Student: The target is an RNase H type-1 domain-containing protein from the Microgenomates group.

Target sequence: MKLSIFCDGGARGNPGPAATGFVVKDHTGHILHQHSEAIGTATNNVAEYRAVLSALQWLIPQLDARRYQLDAVNFFLDSALVVNQLNGRFKIKSAHLRDLIVQVKILESKVTAPITYTAIPRTQNSQADSLVNQALDSSFL

Starting nanobody: DVQLVESGGGLVQPGGSLRLSCAASESLLGIYFMAWYRQGPGEQRELVAVITSEGSTYYADSVKGRFTISRDNAKNMVYLLMSNLRPEDTAVYYCNRLSPGPWGQGTQVTVSS

Computed backbone of the complex, before any changes:
């Protein structure tokens, strides 16, 4: 089985009120799981990393329970910067972001299936973007 | 892409020391993160240590105070100095640039009395 996980994070202000969202799909495009969460004040990049972290935190218990036999886990984000950092290509100047990528890599190492990170256009990440906006809107209502 | 070759593994007694080496096919100046992972028998792969090009380091709690990661940009080498080794450190050790893969062959470390 191959999972596609669409992640988004964003803030209203940079920094500002921030949230994460992710959508898990099977190979046919059916939604298996989705999640959103307000995360307090953060930058856009912090929120993007926290979305990936949140998705991995969901995924690991599913694998421990042997709920899925995975051939691959494919992550999609609309930030080329974050994707290149997750693929080990770009420098990270922020100490906070370095800590977050280390946390992501700790959880990533527990996933036995091959993992990929791919940058996609924002227009192809609308479901995850909607989850972010829902979490931000709910925090004010 | 950058080729990474691990070496320096072997059999050691508990309390012993080893230094693992990672030879890079390209200059380390273009590689911001370098890392060591390990995978014990029947276990998930574990991130062990990370070093940035600026010298900032991270260690897994299980190895803090016993392991030291370093890099030598002039030799295109990354090292893992392991001291006070324990049986639970038995694993194949992998060098990686903090990417999700591909993985090299690794180098076997066995800690046994």
């Amino acid at each position: 089985m191959k999972l596609s996980i669409f992640c988004d994070g964003g803030a209203r202000g940079n920094p500002g009120p921030a949230a994460t969202g992710f959508v898990v799909k099977d190979h046919t495009g059916h939604i298996l799981h989705q999640h959103s969460e307000a995360i307090g004040t953060a930058t856009n990049n912090v929120a993007e990393y926290r979305a990936v972290l949140s998705a991995l935190q969901w995924l690991i218990p599913q694998l421990d329970a042997r709920r899925y036999q995975l051939d691959a886990v494919n992550f999609f984000l609309d930030s080329a910067l974050v994707v290149n950092q997750l693929n080990g290509r770009f420098k990270i100047k922020s100490a906070h972001l370095r800590d977050l990528i280390v946390q992501v890599k700790i959880l990533e190492s527990k996933v036995t299936a091959p993992i990929t990170y791919t940058a996609i256009p924002r227009t192809q990440n609308s479901q995850a973007d909607s989850l972010v906006n829902q979490a931000l809107d709910s925090s004010f209502l | 892409d950058v080729q990474l070759v691990e070496s320096g593994g072997g059999l050691v007694q508990p309390g012993g020391s080893l230094r693992l080496s990672c030879a890079a096919s390209e200059s380390l100046l273009g590689i911001y993160f370098m890392a060591w992972y390990r995978q014990g028998p029947g276990e998930q792969r574990e991130l062990v240590a990370v070093i940035t090009s600026e010298g900032s380091t991270y260690y897994a709690d299980s190895v803090k105070g016993r392991f030291t990661i370093s890099r030598d940009n002039a030799k295109n080498m990354v090292y893992l100095l392991m001291s006070n080794l324990r049986p639970e450190d038995t694993a194949v050790y992998y060098c990686n640039r903090l990417s999700p893969g591909p993985w090299g062959q690794g180098t076997q470390v066995t800690v046994s009395s």

Tutor: All the structures and outcomes we discuss are computed, not measured.

Student: Numbering each chain sequentially, the first step changes the binder's tyrosine 58 to valine. This CDR2 tyrosine rests on the target's Val102 and Ile106. What happens?

Tutor: The variant ranks lower than the starting design, which remains the incumbent, our best so far. Val58 touches Val102 but loses Ile106, probably because it is too short to span both hydrophobic residues on that helix.

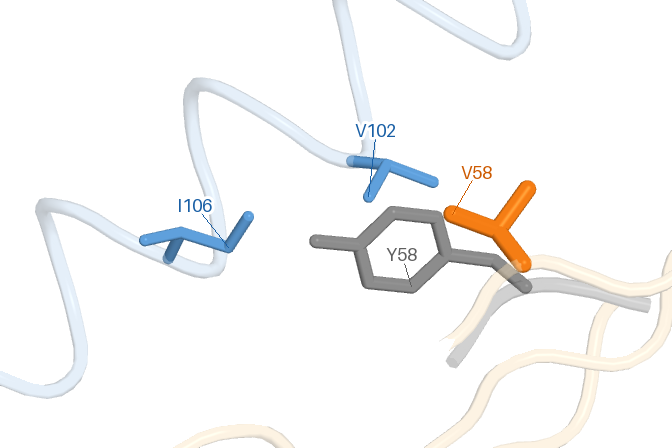
Tyrosine 58 to valine, with the old side chain gray, the new one orange, and target Val102 and Ile106 blue. Only one of the repeated predictions is pictured each time, with dashes for its possible hydrogen bonds; the text follows the consensus of the predictions, so the two can differ.

Student: What about proline 100 to threonine in CDR3? The proline lies against the target's strand residues Ile115 and Tyr117.

Tutor: It scores far below the incumbent, and no reliable binding pose emerges. Proline may both shape the loop and supply a nonpolar surface, jobs a more flexible, polar threonine would do poorly.

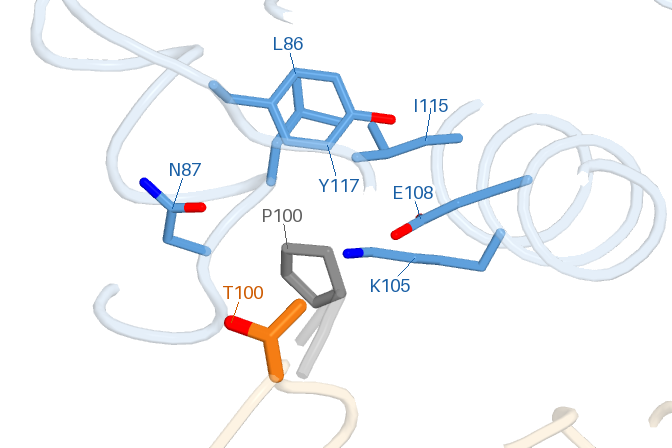
Proline 100 to threonine, with target residues including Ile115 and Tyr117.

Student: And tyrosine 32 to aspartate in CDR1? The tyrosine contacts the target's Lys91, Ile92 and Arg98, and hydrogen bonds to the Ile92 backbone.

Tutor: Computed binding goes up, making this the incumbent. Asp32 keeps the Lys91 contact and the hydrogen bond, and forms a salt bridge with Arg98. The binder's Phe33 and Thr52 also gain contact with that arginine, although its Glu54 loses a salt bridge to Lys91. A small acid seems to suit this positively charged patch.

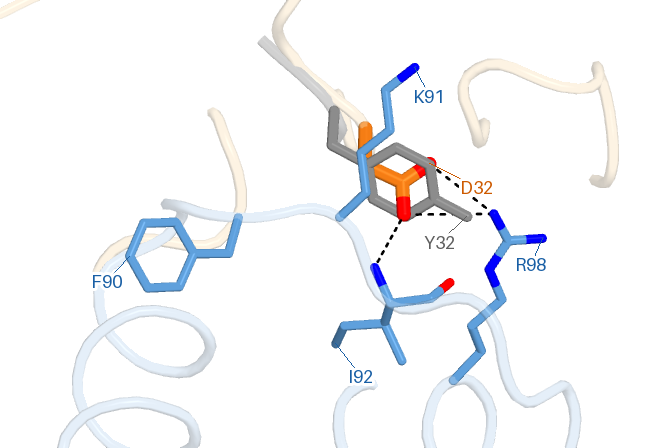
Tyrosine 32 to aspartate, with target Lys91, Ile92 and Arg98.

Student: Next come tyrosine 58 to aspartate, arginine 97 to histidine and proline 100 to phenylalanine. Tyr58 now meets target Asp99 and Val102, CDR3's Arg97 hydrogen bonds to the target's Gly88 backbone, and Pro100 touches target Asn87, Ile115 and Tyr117.

Tutor: Together they rank far lower, with no dependable pose. Losing the proline is a plausible cause, given the threonine result, but the three effects cannot be separated.

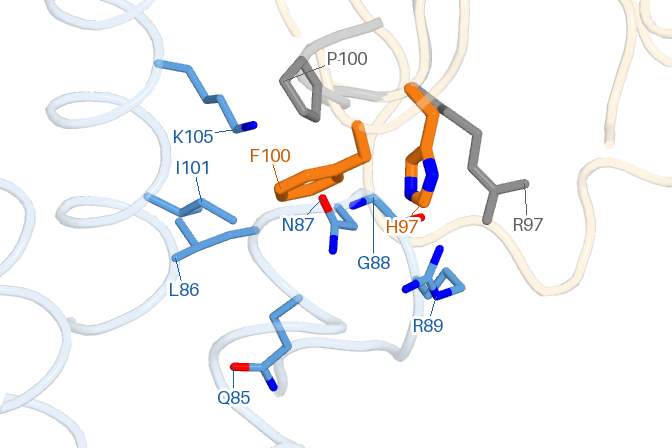
Proline 100 to phenylalanine and arginine 97 to histidine, overlaid on the earlier pose, with target Asn87, Gly88 and Arg89.

Student: How does leucine 29 to glutamine fare? That CDR1 leucine only grazes the target's Lys91.

Tutor: The predicted effect is negative. Gln29 makes no lasting target contact, and the binder's Thr52 loses its packing against target Arg98. An indirect effect on the loops is possible, but the contacts offer little explanation.

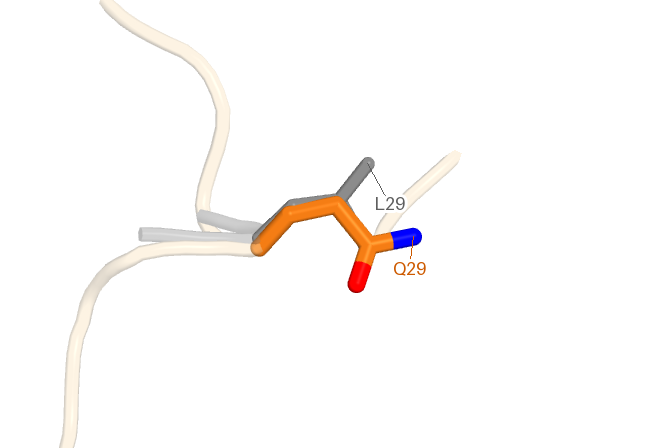
Leucine 29 to glutamine, with the old binder overlaid on the new pose.

Student: What of leucine 98 to tryptophan in CDR3? The leucine lies against target Lys105, and its backbone hydrogen bonds to that lysine.

Tutor: It is far inferior by the score. Trp98 reaches target Ile101, Val102 and Lys105, but the hydrogen bond disappears. So do the binder's links from Asp32 to Arg98, Arg97 to Gly88 and Pro100 to Tyr117. The bulky double ring may push the surrounding interface out of position.

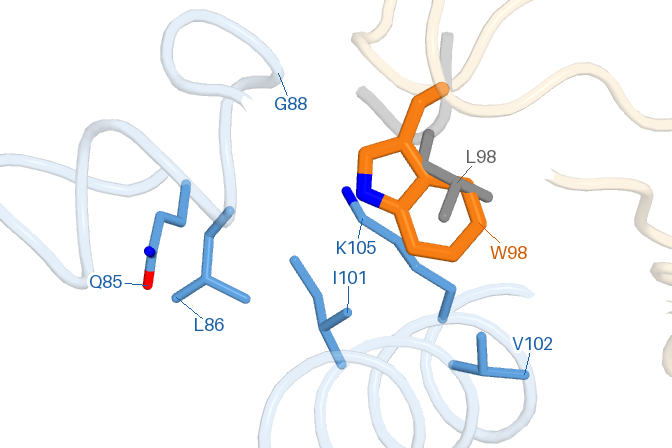
Leucine 98 to tryptophan, with target Ile101, Val102 and Lys105.

Student: And threonine 52 to aspartate, where the CDR2 threonine leans on the target's Arg98?

Tutor: That scores above the incumbent and is carried forward alongside Asp32. Asp52 makes a salt bridge with Arg98, so the gain probably comes from giving the arginine an oppositely charged partner.

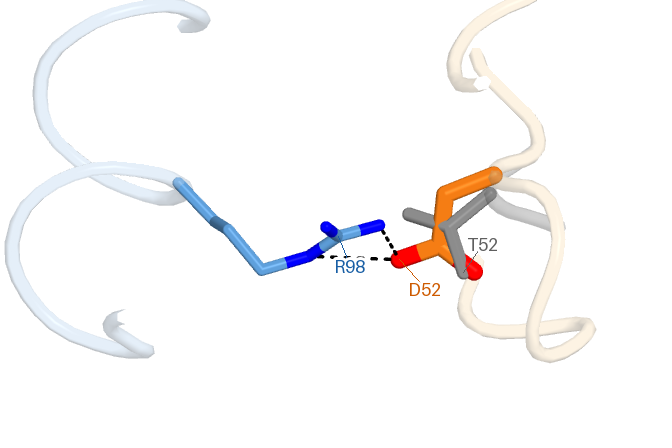
Threonine 52 to aspartate, with target Arg98.

Student: What does tyrosine 58 to lysine do? In this incumbent the ring covers target Val102 and Ile106.

Tutor: The ranking is essentially unchanged, so Tyr58 stays. Lys58 keeps Val102, gives up Ile106 and forms a salt bridge with target Asp99. The new charge pair may offset the lost packing, which valine could not do.

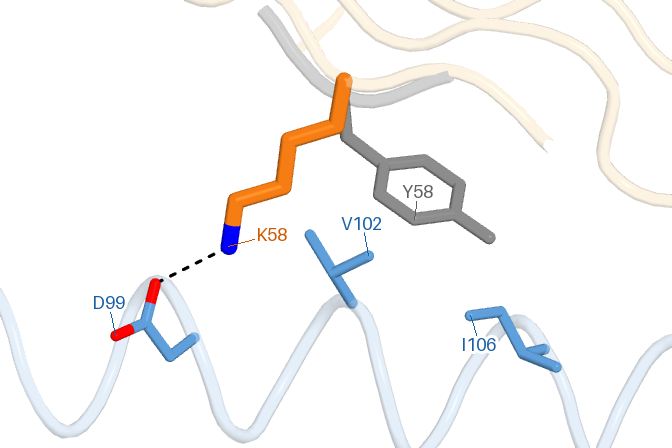
Tyrosine 58 to lysine, with target Asp99, Val102 and Ile106.

Student: Now take phenylalanine 33 to tryptophan, tyrosine 58 to leucine and proline 100 to arginine. CDR1's Phe33 sits against target Ile92, Arg98 and Ile101, while Tyr58 covers Val102 and Ile106, and Pro100 meets Asn87, Ile115 and Tyr117.

Tutor: Computed binding goes down sharply, and the binder cannot be placed with confidence. Replacing the proline is again a suspect, though either other substitution could contribute.

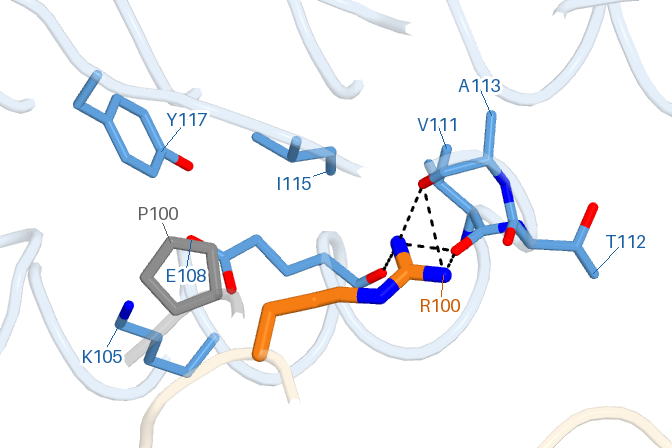
Proline 100 to arginine, with target Glu108, Ile115 and Tyr117.

Student: What about proline 100 to isoleucine alone, starting from those same contacts?

Tutor: It ranks far lower. Ile100 finds no stable partner, the binder's Tyr37 and Arg45 lose target Ser109, and Arg97 loses its bond to Gly88. Hydrophobicity alone appears insufficient, which points to proline's shape or backbone constraint.

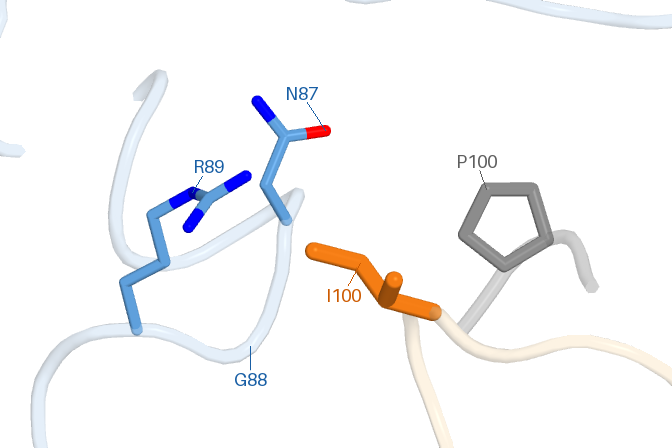
Proline 100 to isoleucine, with the old binder overlaid on the new pose and target Asn87, Gly88 and Arg89.

Student: The next step combines leucine 29 to phenylalanine, aspartate 32 to tyrosine and aspartate 52 to threonine. Leu29 has no regular partner, Asp32 contacts target Lys91 and the Ile92 backbone, and Asp52 pairs with Arg98.

Tutor: The predicted effect is strongly negative. Phe29 gains no steady contact, and although Tyr32 hydrogen bonds to Arg98, Thr52 hardly reaches it. Undoing both earlier gains probably costs charge complementarity, but Phe29's share is unknown.

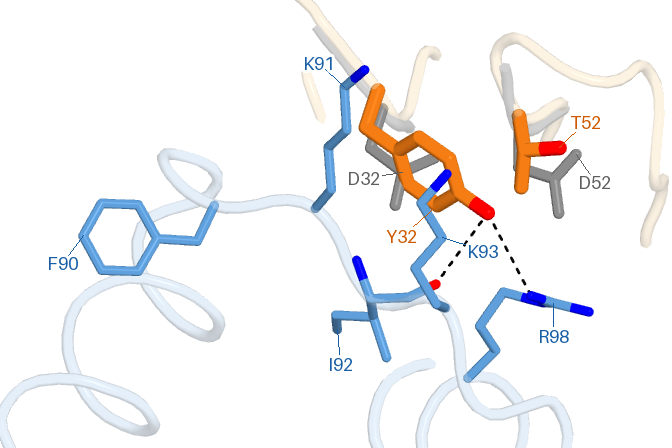
Aspartate 32 to tyrosine and aspartate 52 to threonine, with target Lys91, Ile92 and Arg98.

Student: And phenylalanine 33 to tryptophan, aspartate 52 to tyrosine and leucine 98 to phenylalanine? Beforehand, Phe33 touches target Ile92, Arg98 and Ile101, Asp52 pairs with Arg98, and Leu98 holds Lys105.

Tutor: This variant scores below the incumbent. Trp33 shifts to Ile101 and Lys105, Tyr52 lies against Arg98 without a salt bridge, and Phe98 meets target Asn87 and Arg89. The missing charge pair may matter, though no substitution is isolated.

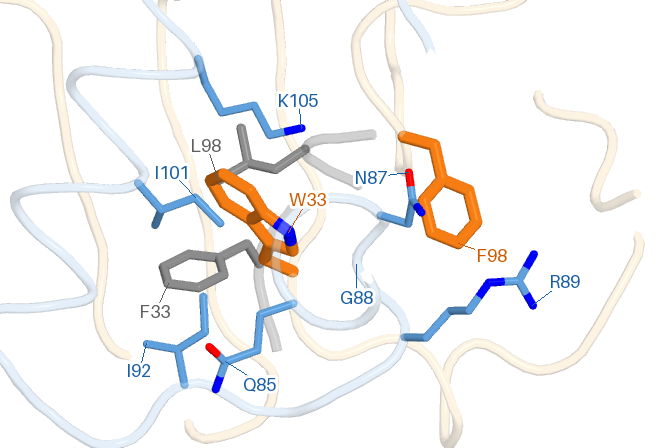
Phenylalanine 33 to tryptophan and leucine 98 to phenylalanine, with target Asn87, Arg89, Ile101 and Lys105.

Student: How about phenylalanine 33 to tyrosine, aspartate 52 to asparagine and serine 53 to proline? The first two start with those same contacts, and CDR2's Ser53 brushes target Lys91.

Tutor: The combination is much inferior by the score. Tyr33 keeps Arg98 and Ile101 but loses Ile92, Asn52 scarcely touches Arg98, and Pro53 has no consistent contact. Neutralizing Asp52 likely hurts, and the other two may add to the damage.

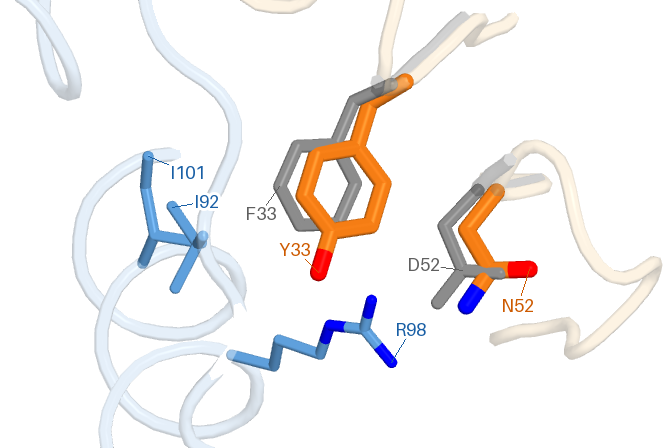
Phenylalanine 33 to tyrosine and aspartate 52 to asparagine, with target Ile92, Arg98 and Ile101.

Student: What happens with proline 100 to alanine, where the ring meets target Asn87, Ile115 and Tyr117?

Tutor: It scores far below the incumbent. Ala100 only skims target Glu108, and the binder's Arg45 loses its backbone hydrogen bond to Ser109. A small side chain apparently cannot stand in for the ring either.

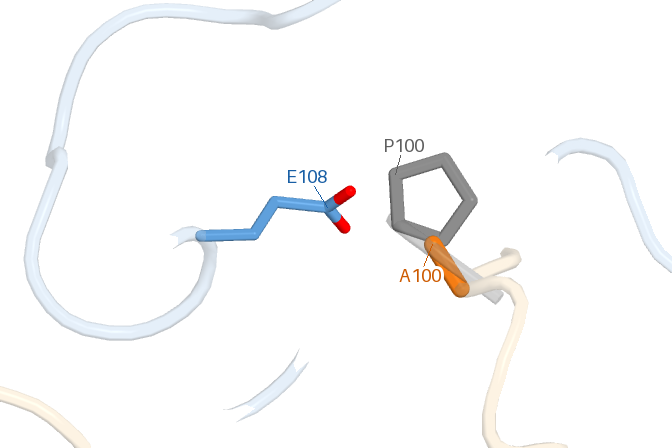
Proline 100 to alanine, with the old binder overlaid on the new pose and target Glu108.

Student: And leucine 29 to alanine, leucine 98 to phenylalanine and serine 99 to aspartate? Leu29 lacks a steady partner, Leu98 holds target Lys105, and CDR3's Ser99 lightly touches Leu86, Asn87, Gly88, Lys105 and Glu108.

Tutor: This ranks higher and becomes the incumbent. Phe98 fits against target Ile101, Val102 and Lys105, keeps the hydrogen bond to Lys105, and adds a backbone-to-backbone one with Gly88. Ala29 has no firm contact, and Asp99 just grazes Asn87. The ring may add packing without tryptophan's crowding, but it cannot be credited alone, and it sits differently in the earlier, lower-ranking combination.

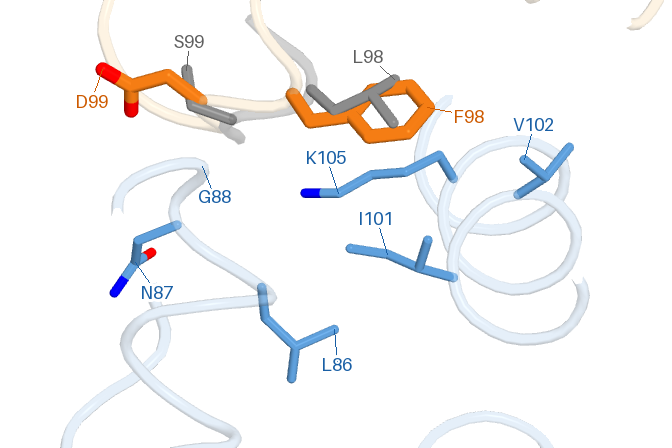
Leucine 98 to phenylalanine and serine 99 to aspartate, with target Gly88, Ile101, Val102 and Lys105.

Student: Which design is best overall?

Tutor: This incumbent, carrying Ala29, Asp32, Asp52, Phe98 and Asp99. It ranks far higher than the start, and its interface is confidently predicted.

Its sequence: DVQLVESGGGLVQPGGSLRLSCAASESLAGIDFMAWYRQGPGEQRELVAVIDSEGSTYYADSVKGRFTISRDNAKNMVYLLMSNLRPEDTAVYYCNRFDPGPWGQGTQVTVSS

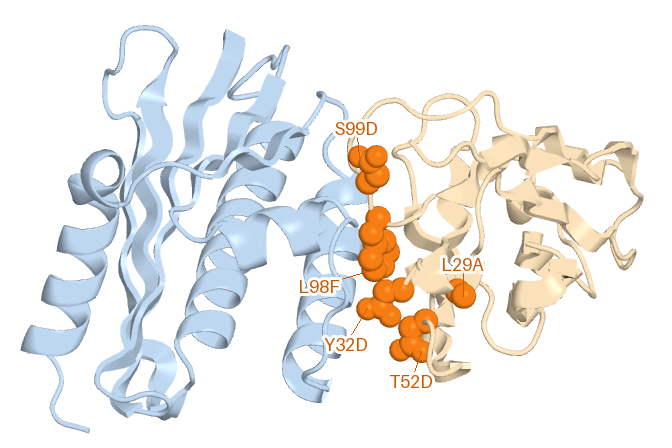
The final complex, with the target pale blue, the binder pale orange and the substituted side chains as orange spheres.

Student: So what does this target want from a binder?

Tutor: The predictions favor small acids at binder positions 32 and 52, facing the target's Arg98. They also favor hydrophobic cover for the target helix, with Phe33 on Ile101 and Tyr58 on Val102 and Ile106, though lysine does about as well at 58. Phe98 adds to that cover, but is favored only as tested with Ala29 and Asp99.

Pro100, against target Ile115 and Tyr117, is the clearest residue to keep, since every variant lacking it ranks far lower. The best model also has Arg97 bonding to target Gly88, and framework residues Tyr37, Gln44, Arg45 and Leu47 lining the helix from Lys105 to Lys110, although none of these is tested alone.

The predictions disfavor valine at 58, tryptophan at 98, glutamine at 29 and combinations that remove the charge at 52. Added bulk seems worthwhile only when the surrounding salt bridges and backbone hydrogen bonds survive.